Biochemist: The target is a DUF4296 domain-containing protein from Hymenobacter, with this sequence: MPPQKLLSKPDFARLLIELHLMESRVDAARLSRDSSVALFEQVKDSLLRSHQTTDSAFQQTYRYYSIHGKDLQEVYDVVIDSLNLRGVRLQGKSPKPAAPRSAPEHLL

The starting binder is a nanobody, numbered sequentially along its chain: EVQLVESGGGLVKPGGSLRLSCAASGFTLSDRRLFWFRQAPGKEREFVSAILSPFFTEYADSVKGRFTISRDNAKNSLYLQMNSLRAEDTAVYYCVTRETKDGQKTYMWGQGTLVTVSS

Structural biologist: All the structures and binding effects here are predicted by computation, and none is measured at the bench.

Biochemist: The first candidate makes two swaps in the binder's CDR2 loop, F56V and E58K. How does it fare?

Structural biologist: It ranks far worse than the start, which remains the template. F56 rests against the target's helical residues P10, A13, R14, I17 and V78, while E58 hydrogen-bonds to target S82 and forms a salt bridge with target R86. The candidate has no reliable docked position. Valine probably covers too little surface, and lysine may repel R86, but their effects cannot be separated.

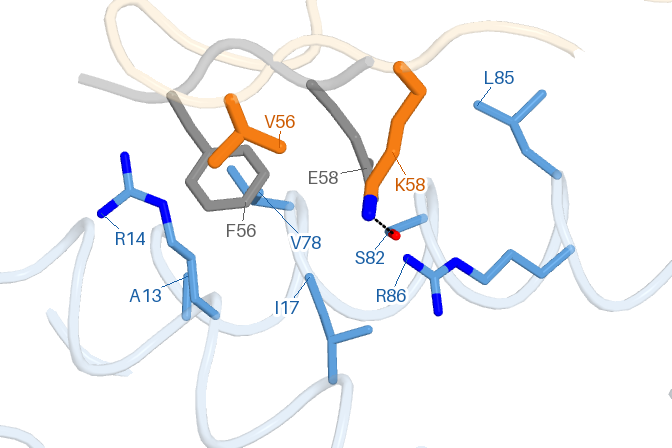
F56V and E58K, with old side chains in gray, new ones in orange, and target residues including R14, I17, S82 and R86 in blue. Dashes in these pictures mark polar contacts in a single prediction; only those that persist from model to model count as bonds in the text.

Biochemist: What about R33M, in CDR1?

Structural biologist: That is a large predicted loss. Binder R33 forms a salt bridge with target D81, and with methionine the nanobody cannot be placed with confidence. Methionine is long and flexible but neutral, so the missing charge is the likely cause.

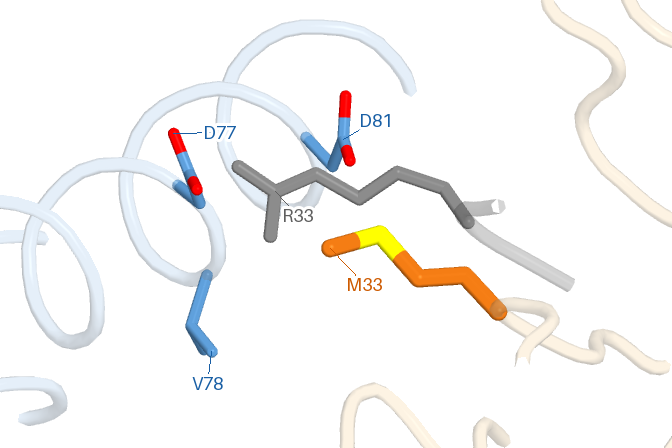
R33M beside target D77, V78 and D81.

Biochemist: And S53A, in CDR2?

Structural biologist: It ranks better and becomes the template. Serine and alanine both only graze target V78, although the binder shifts on the target. Shedding a hydroxyl near a nonpolar side chain may help, but the contacts do not really explain the gain.

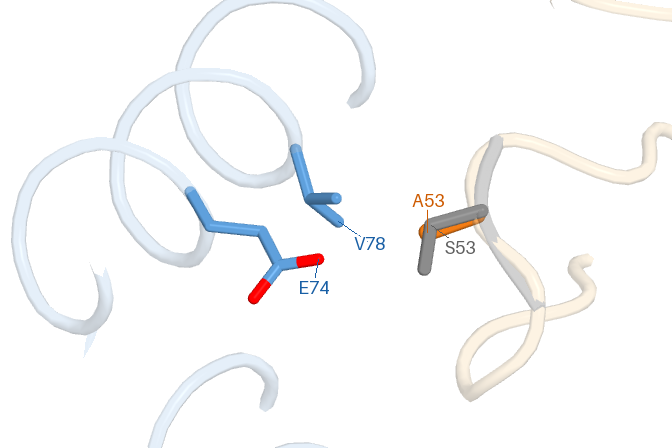
S53A with target E74 and V78.

Biochemist: What happens with L52I in CDR2 together with R98Y in CDR3?

Structural biologist: The pair is predicted to destabilize the complex severely. In the template, L52 lies against target V78, D81 and S82, and R98 makes a salt bridge with that same D81. No dependable arrangement emerges for the candidate. Tyrosine removes a charge and isoleucine moves a branch closer to the backbone, and either could be responsible.

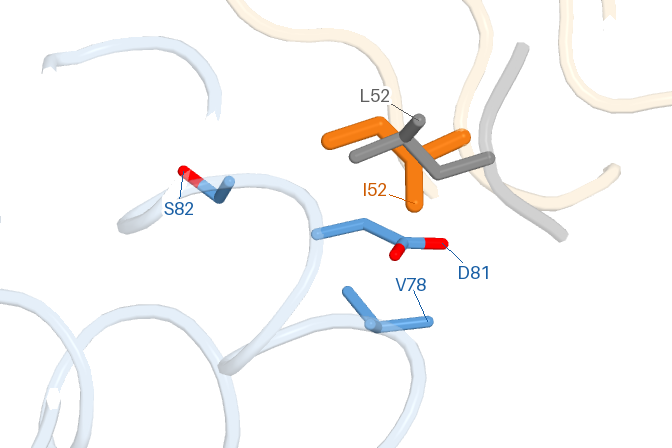
L52I with target V78, D81 and S82.

Biochemist: How does L52R do by itself?

Structural biologist: It is predicted to bind far more weakly. The leucine's fit against target V78, D81 and S82 gives way to an uncertain placement of the whole binder. Despite the acidic residues nearby, this spot seems to need a compact nonpolar side chain over V78.

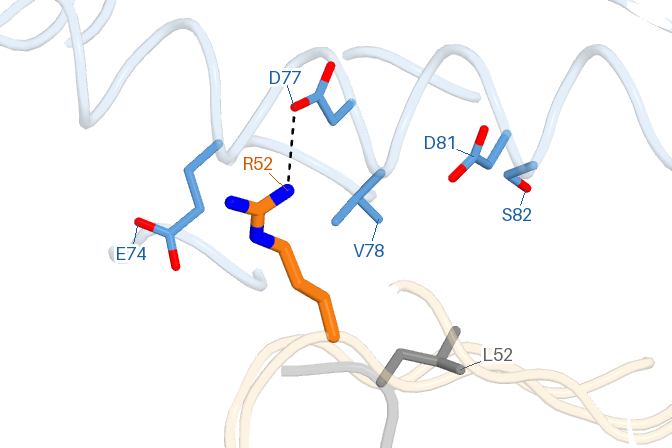
L52R among target E74, D77, V78, D81 and S82.

Biochemist: What does F56Y do?

Structural biologist: It ranks about the same, so the template keeps phenylalanine. Tyrosine holds on to target A13, R14, I17 and V78 but leaves P10. The binder shifts, and its L52 now also reaches target L85. Either aromatic ring appears to suit this patch.

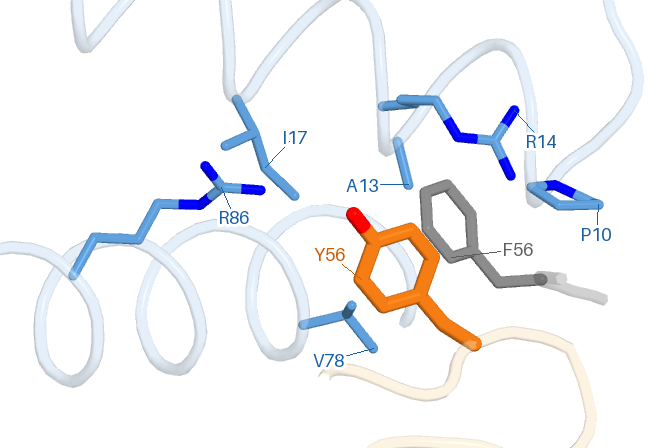
F56Y with target P10, A13, R14, I17, V78 and R86.

Biochemist: And R98K, in CDR3?

Structural biologist: It ranks worse, and arginine stays. Lysine preserves the salt bridge with target D81, and binder R33 even gains a hydrogen bond to the backbone of target D77, so the contacts offer no clear explanation. Perhaps arginine's broad, flat charged group meets the aspartate with better geometry.

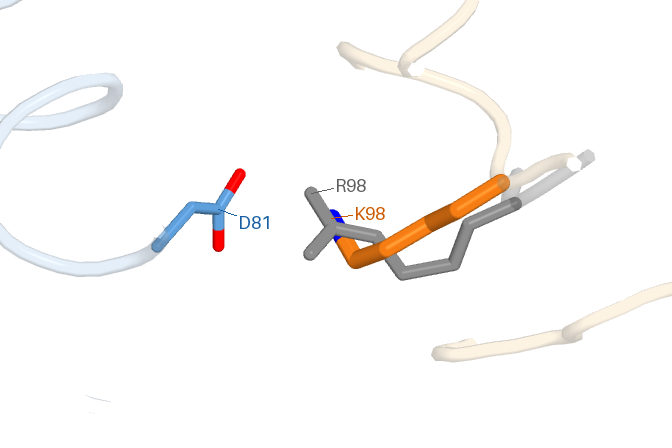
R98K beside target D81.

Biochemist: Back in CDR1, how does R33Y compare with the template?

Structural biologist: The predicted loss is large. Tyrosine cannot reproduce the arginine's salt bridge to target D81, and the binder finds no convincing position. A ring with a hydrogen-bonding hydroxyl is apparently no substitute for positive charge.

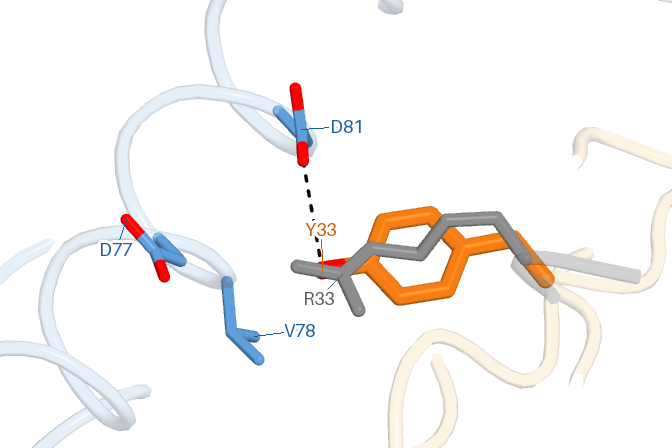
R33Y near target D77, V78 and D81.

Biochemist: What about R33D?

Structural biologist: This candidate ranks far worse. The positive partner of target D81 becomes a short acid, and the modelled complex is unreliable. Repulsion from target D77 and D81 plausibly adds to the cost of the lost bridge.

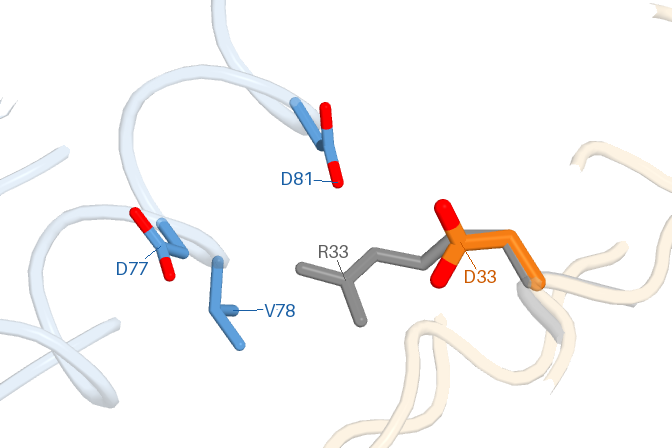
R33D, with the variant laid onto the earlier design's pose, near target D77, V78 and D81.

Biochemist: And R33K?

Structural biologist: Lysine is predicted to stabilize the complex, and it joins S53A in the template. Where arginine pairs with target D81, lysine bridges to both D77 and D81, which lie about a helical turn apart. Its compact charged tip may fit between them. The same exchange ranks worse at binder position 98, so the choice between arginine and lysine depends on the site.

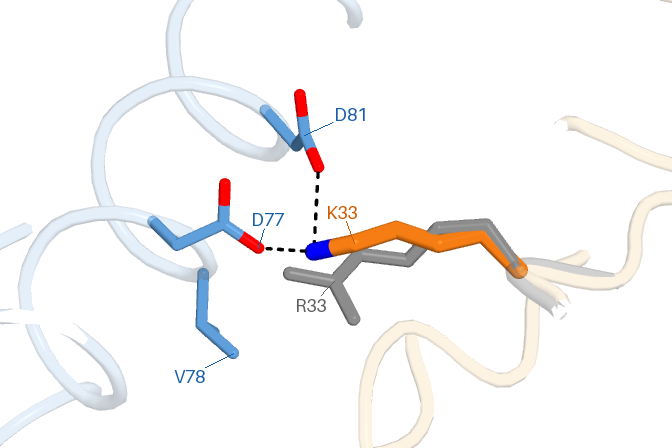
R33K, with the old binder laid onto the new pose, beside target D77, V78 and D81.

Biochemist: What comes of Y107L, in CDR3?

Structural biologist: The ranking is essentially unchanged, and the swap is not kept. Binder Y107 touches target P97 in the starting design, but it has no lasting contact in the current template, and leucine makes none either. There seems to be little at stake here.

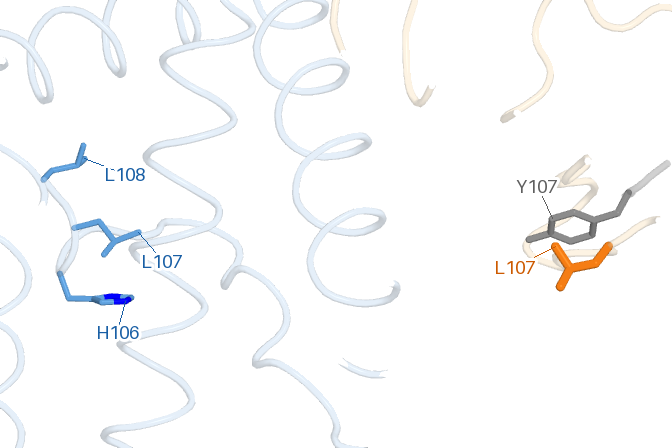
Binder swap Y107L with the target's H106, L107 and L108.

Biochemist: How do L52K and F56Y behave together in CDR2?

Structural biologist: That candidate is predicted to bind far more weakly. The template's L52 and F56 both lean on target V78 and cover the surface around it, whereas the new side chains cannot be placed reliably. F56Y alone is neutral on an earlier template, so suspicion falls on lysine, in line with the result for L52R.

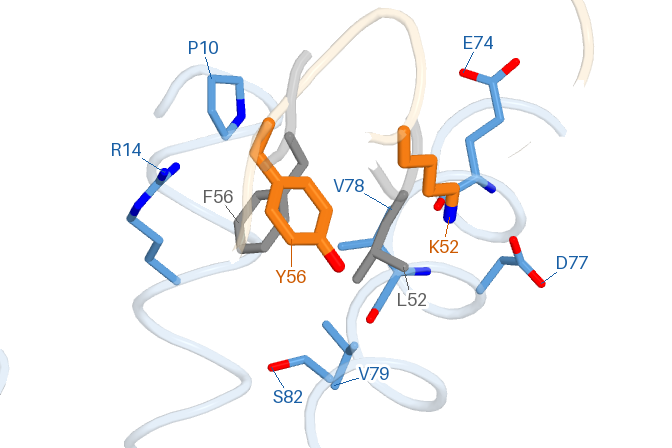
L52K and F56Y, with the variant laid onto the earlier design's pose, near target residues including P10, R14, V78 and S82.

Biochemist: What about F55W in CDR2 with Y107D in CDR3?

Structural biologist: Together they give a predicted gain, and both enter the template. F55 sits against target K9, P10, E74 and V78. Tryptophan keeps those contacts, extends to target A13 and V75, and hydrogen-bonds to E74, while binder L52 loses touch with target D81. Position 107 has no persistent contact before or after. The larger ring, with its NH donor, is the more obvious explanation, but neither swap appears alone, so the credit stays with the pair.

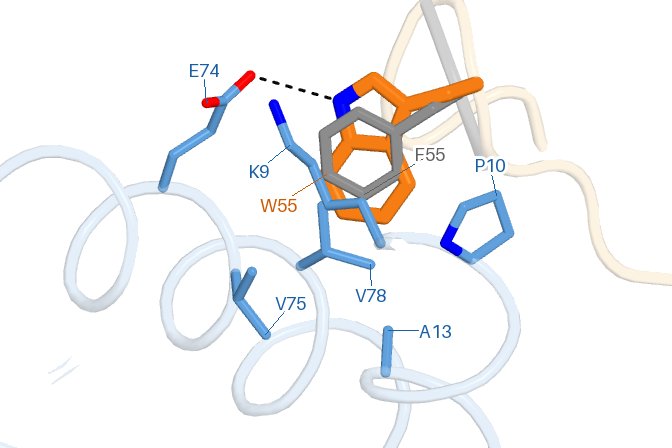
F55W with target K9, P10, A13, E74, V75 and V78.

Biochemist: And L52V with A53I, side by side in CDR2?

Structural biologist: They are predicted to destabilize the complex greatly. L52 now rests on target V78 and S82, and A53 just brushes V78. After the swaps, no trustworthy docking remains. Valine may fall short of the helix, or isoleucine may crowd a space suited to a small residue.

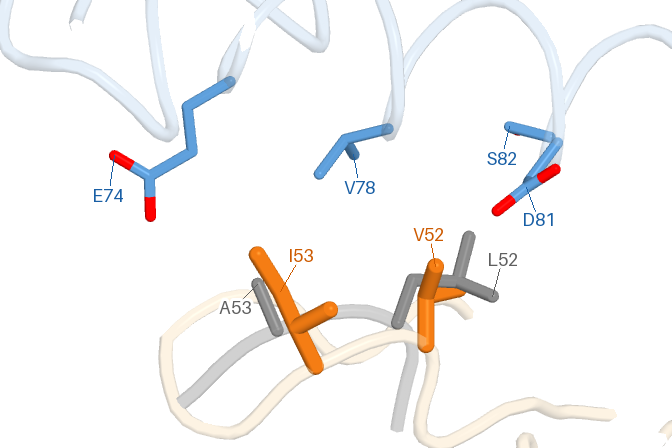
L52V and A53I near target E74, V78, D81 and S82.

Biochemist: How does L52I fare alongside R98N?

Structural biologist: It ranks far worse, so the template stands. Isoleucine retains the contacts with target V78 and S82 and adds L85 as the binder shifts. Asparagine, however, loses the arginine's salt bridge to target D81 and finds no stable partner, and binder K105 loses its own bridge to D81. That points toward lost charge pairing, although a cost from isoleucine cannot be excluded.

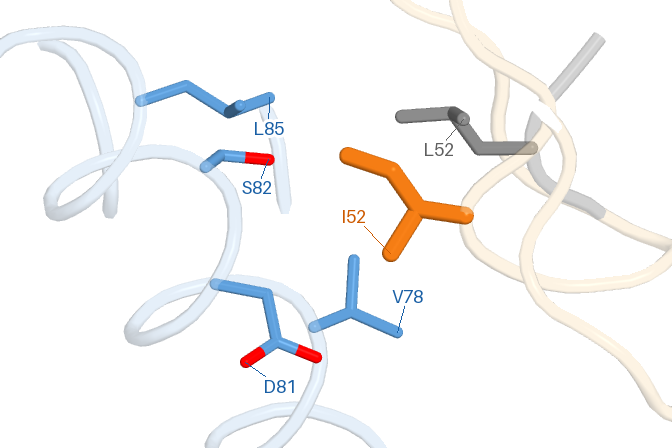
L52I with target V78, D81, S82 and L85.

Biochemist: What does T28P do, in CDR1?

Structural biologist: It makes no appreciable difference to the ranking and is not carried forward. Neither threonine nor proline consistently touches the target, which probably explains why a more rigid residue is tolerated.

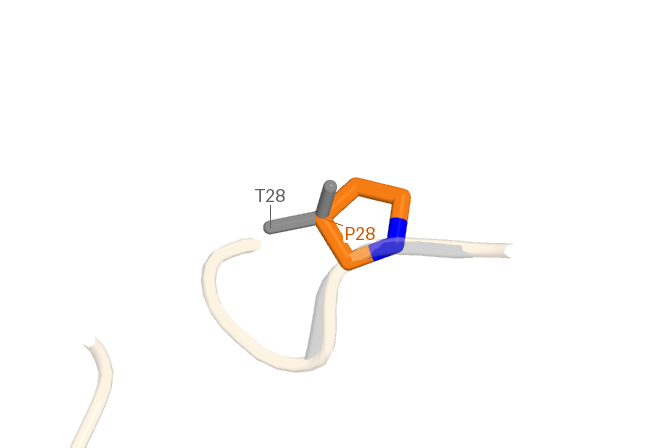
T28P, with the old binder laid onto the new pose and no target residue close enough to be drawn.

Biochemist: Which design comes out best overall?

Structural biologist: The one carrying R33K, S53A, F55W and Y107D. It is predicted to bind far more tightly than the start, and its interface is modelled with confidence. Its sequence is: EVQLVESGGGLVKPGGSLRLSCAASGFTLSDRKLFWFRQAPGKEREFVSAILAPWFTEYADSVKGRFTISRDNAKNSLYLQMNSLRAEDTAVYYCVTRETKDGQKTDMWGQGTLVTVSS

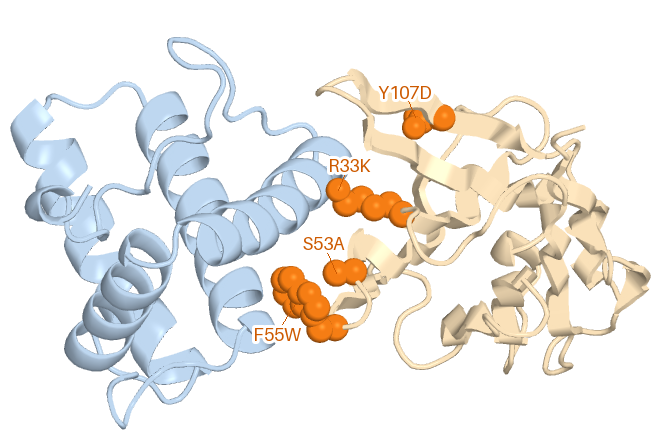
The whole final complex, with the target in pale blue, the binder in pale orange, and side chains that differ from the start as orange spheres.

Biochemist: So what does this target want from a binder?

Structural biologist: The predictions favor positive charge facing the target's D77 and D81. Lysine at binder position 33 reaches both, while R98, preferred over lysine, and K105 pair with D81.

Beside that acidic patch, they favor nonpolar and aromatic cover around target V78. That means leucine at binder position 52, a small alanine at 53, and phenylalanine or tyrosine at 56. The best design also has tryptophan at 55, though its gain is seen only together with Y107D.

Around this core, binder E58 hydrogen-bonds to target S82 and pairs with target R86, the backbone of binder T57 hydrogen-bonds to target R14, and the framework's F35 and F47 lie against target L85. No candidate isolates those contributions. Binder positions 28 and 107 look tolerant of the swaps tried.

The predictions argue against a neutral or acidic residue at binder position 33 and a positive one at 52. On the less direct evidence of paired swaps, they also discourage removing the charge at 98, reversing it at 58, shrinking the ring at 56 to valine, or placing beta-branched side chains at 52 and 53.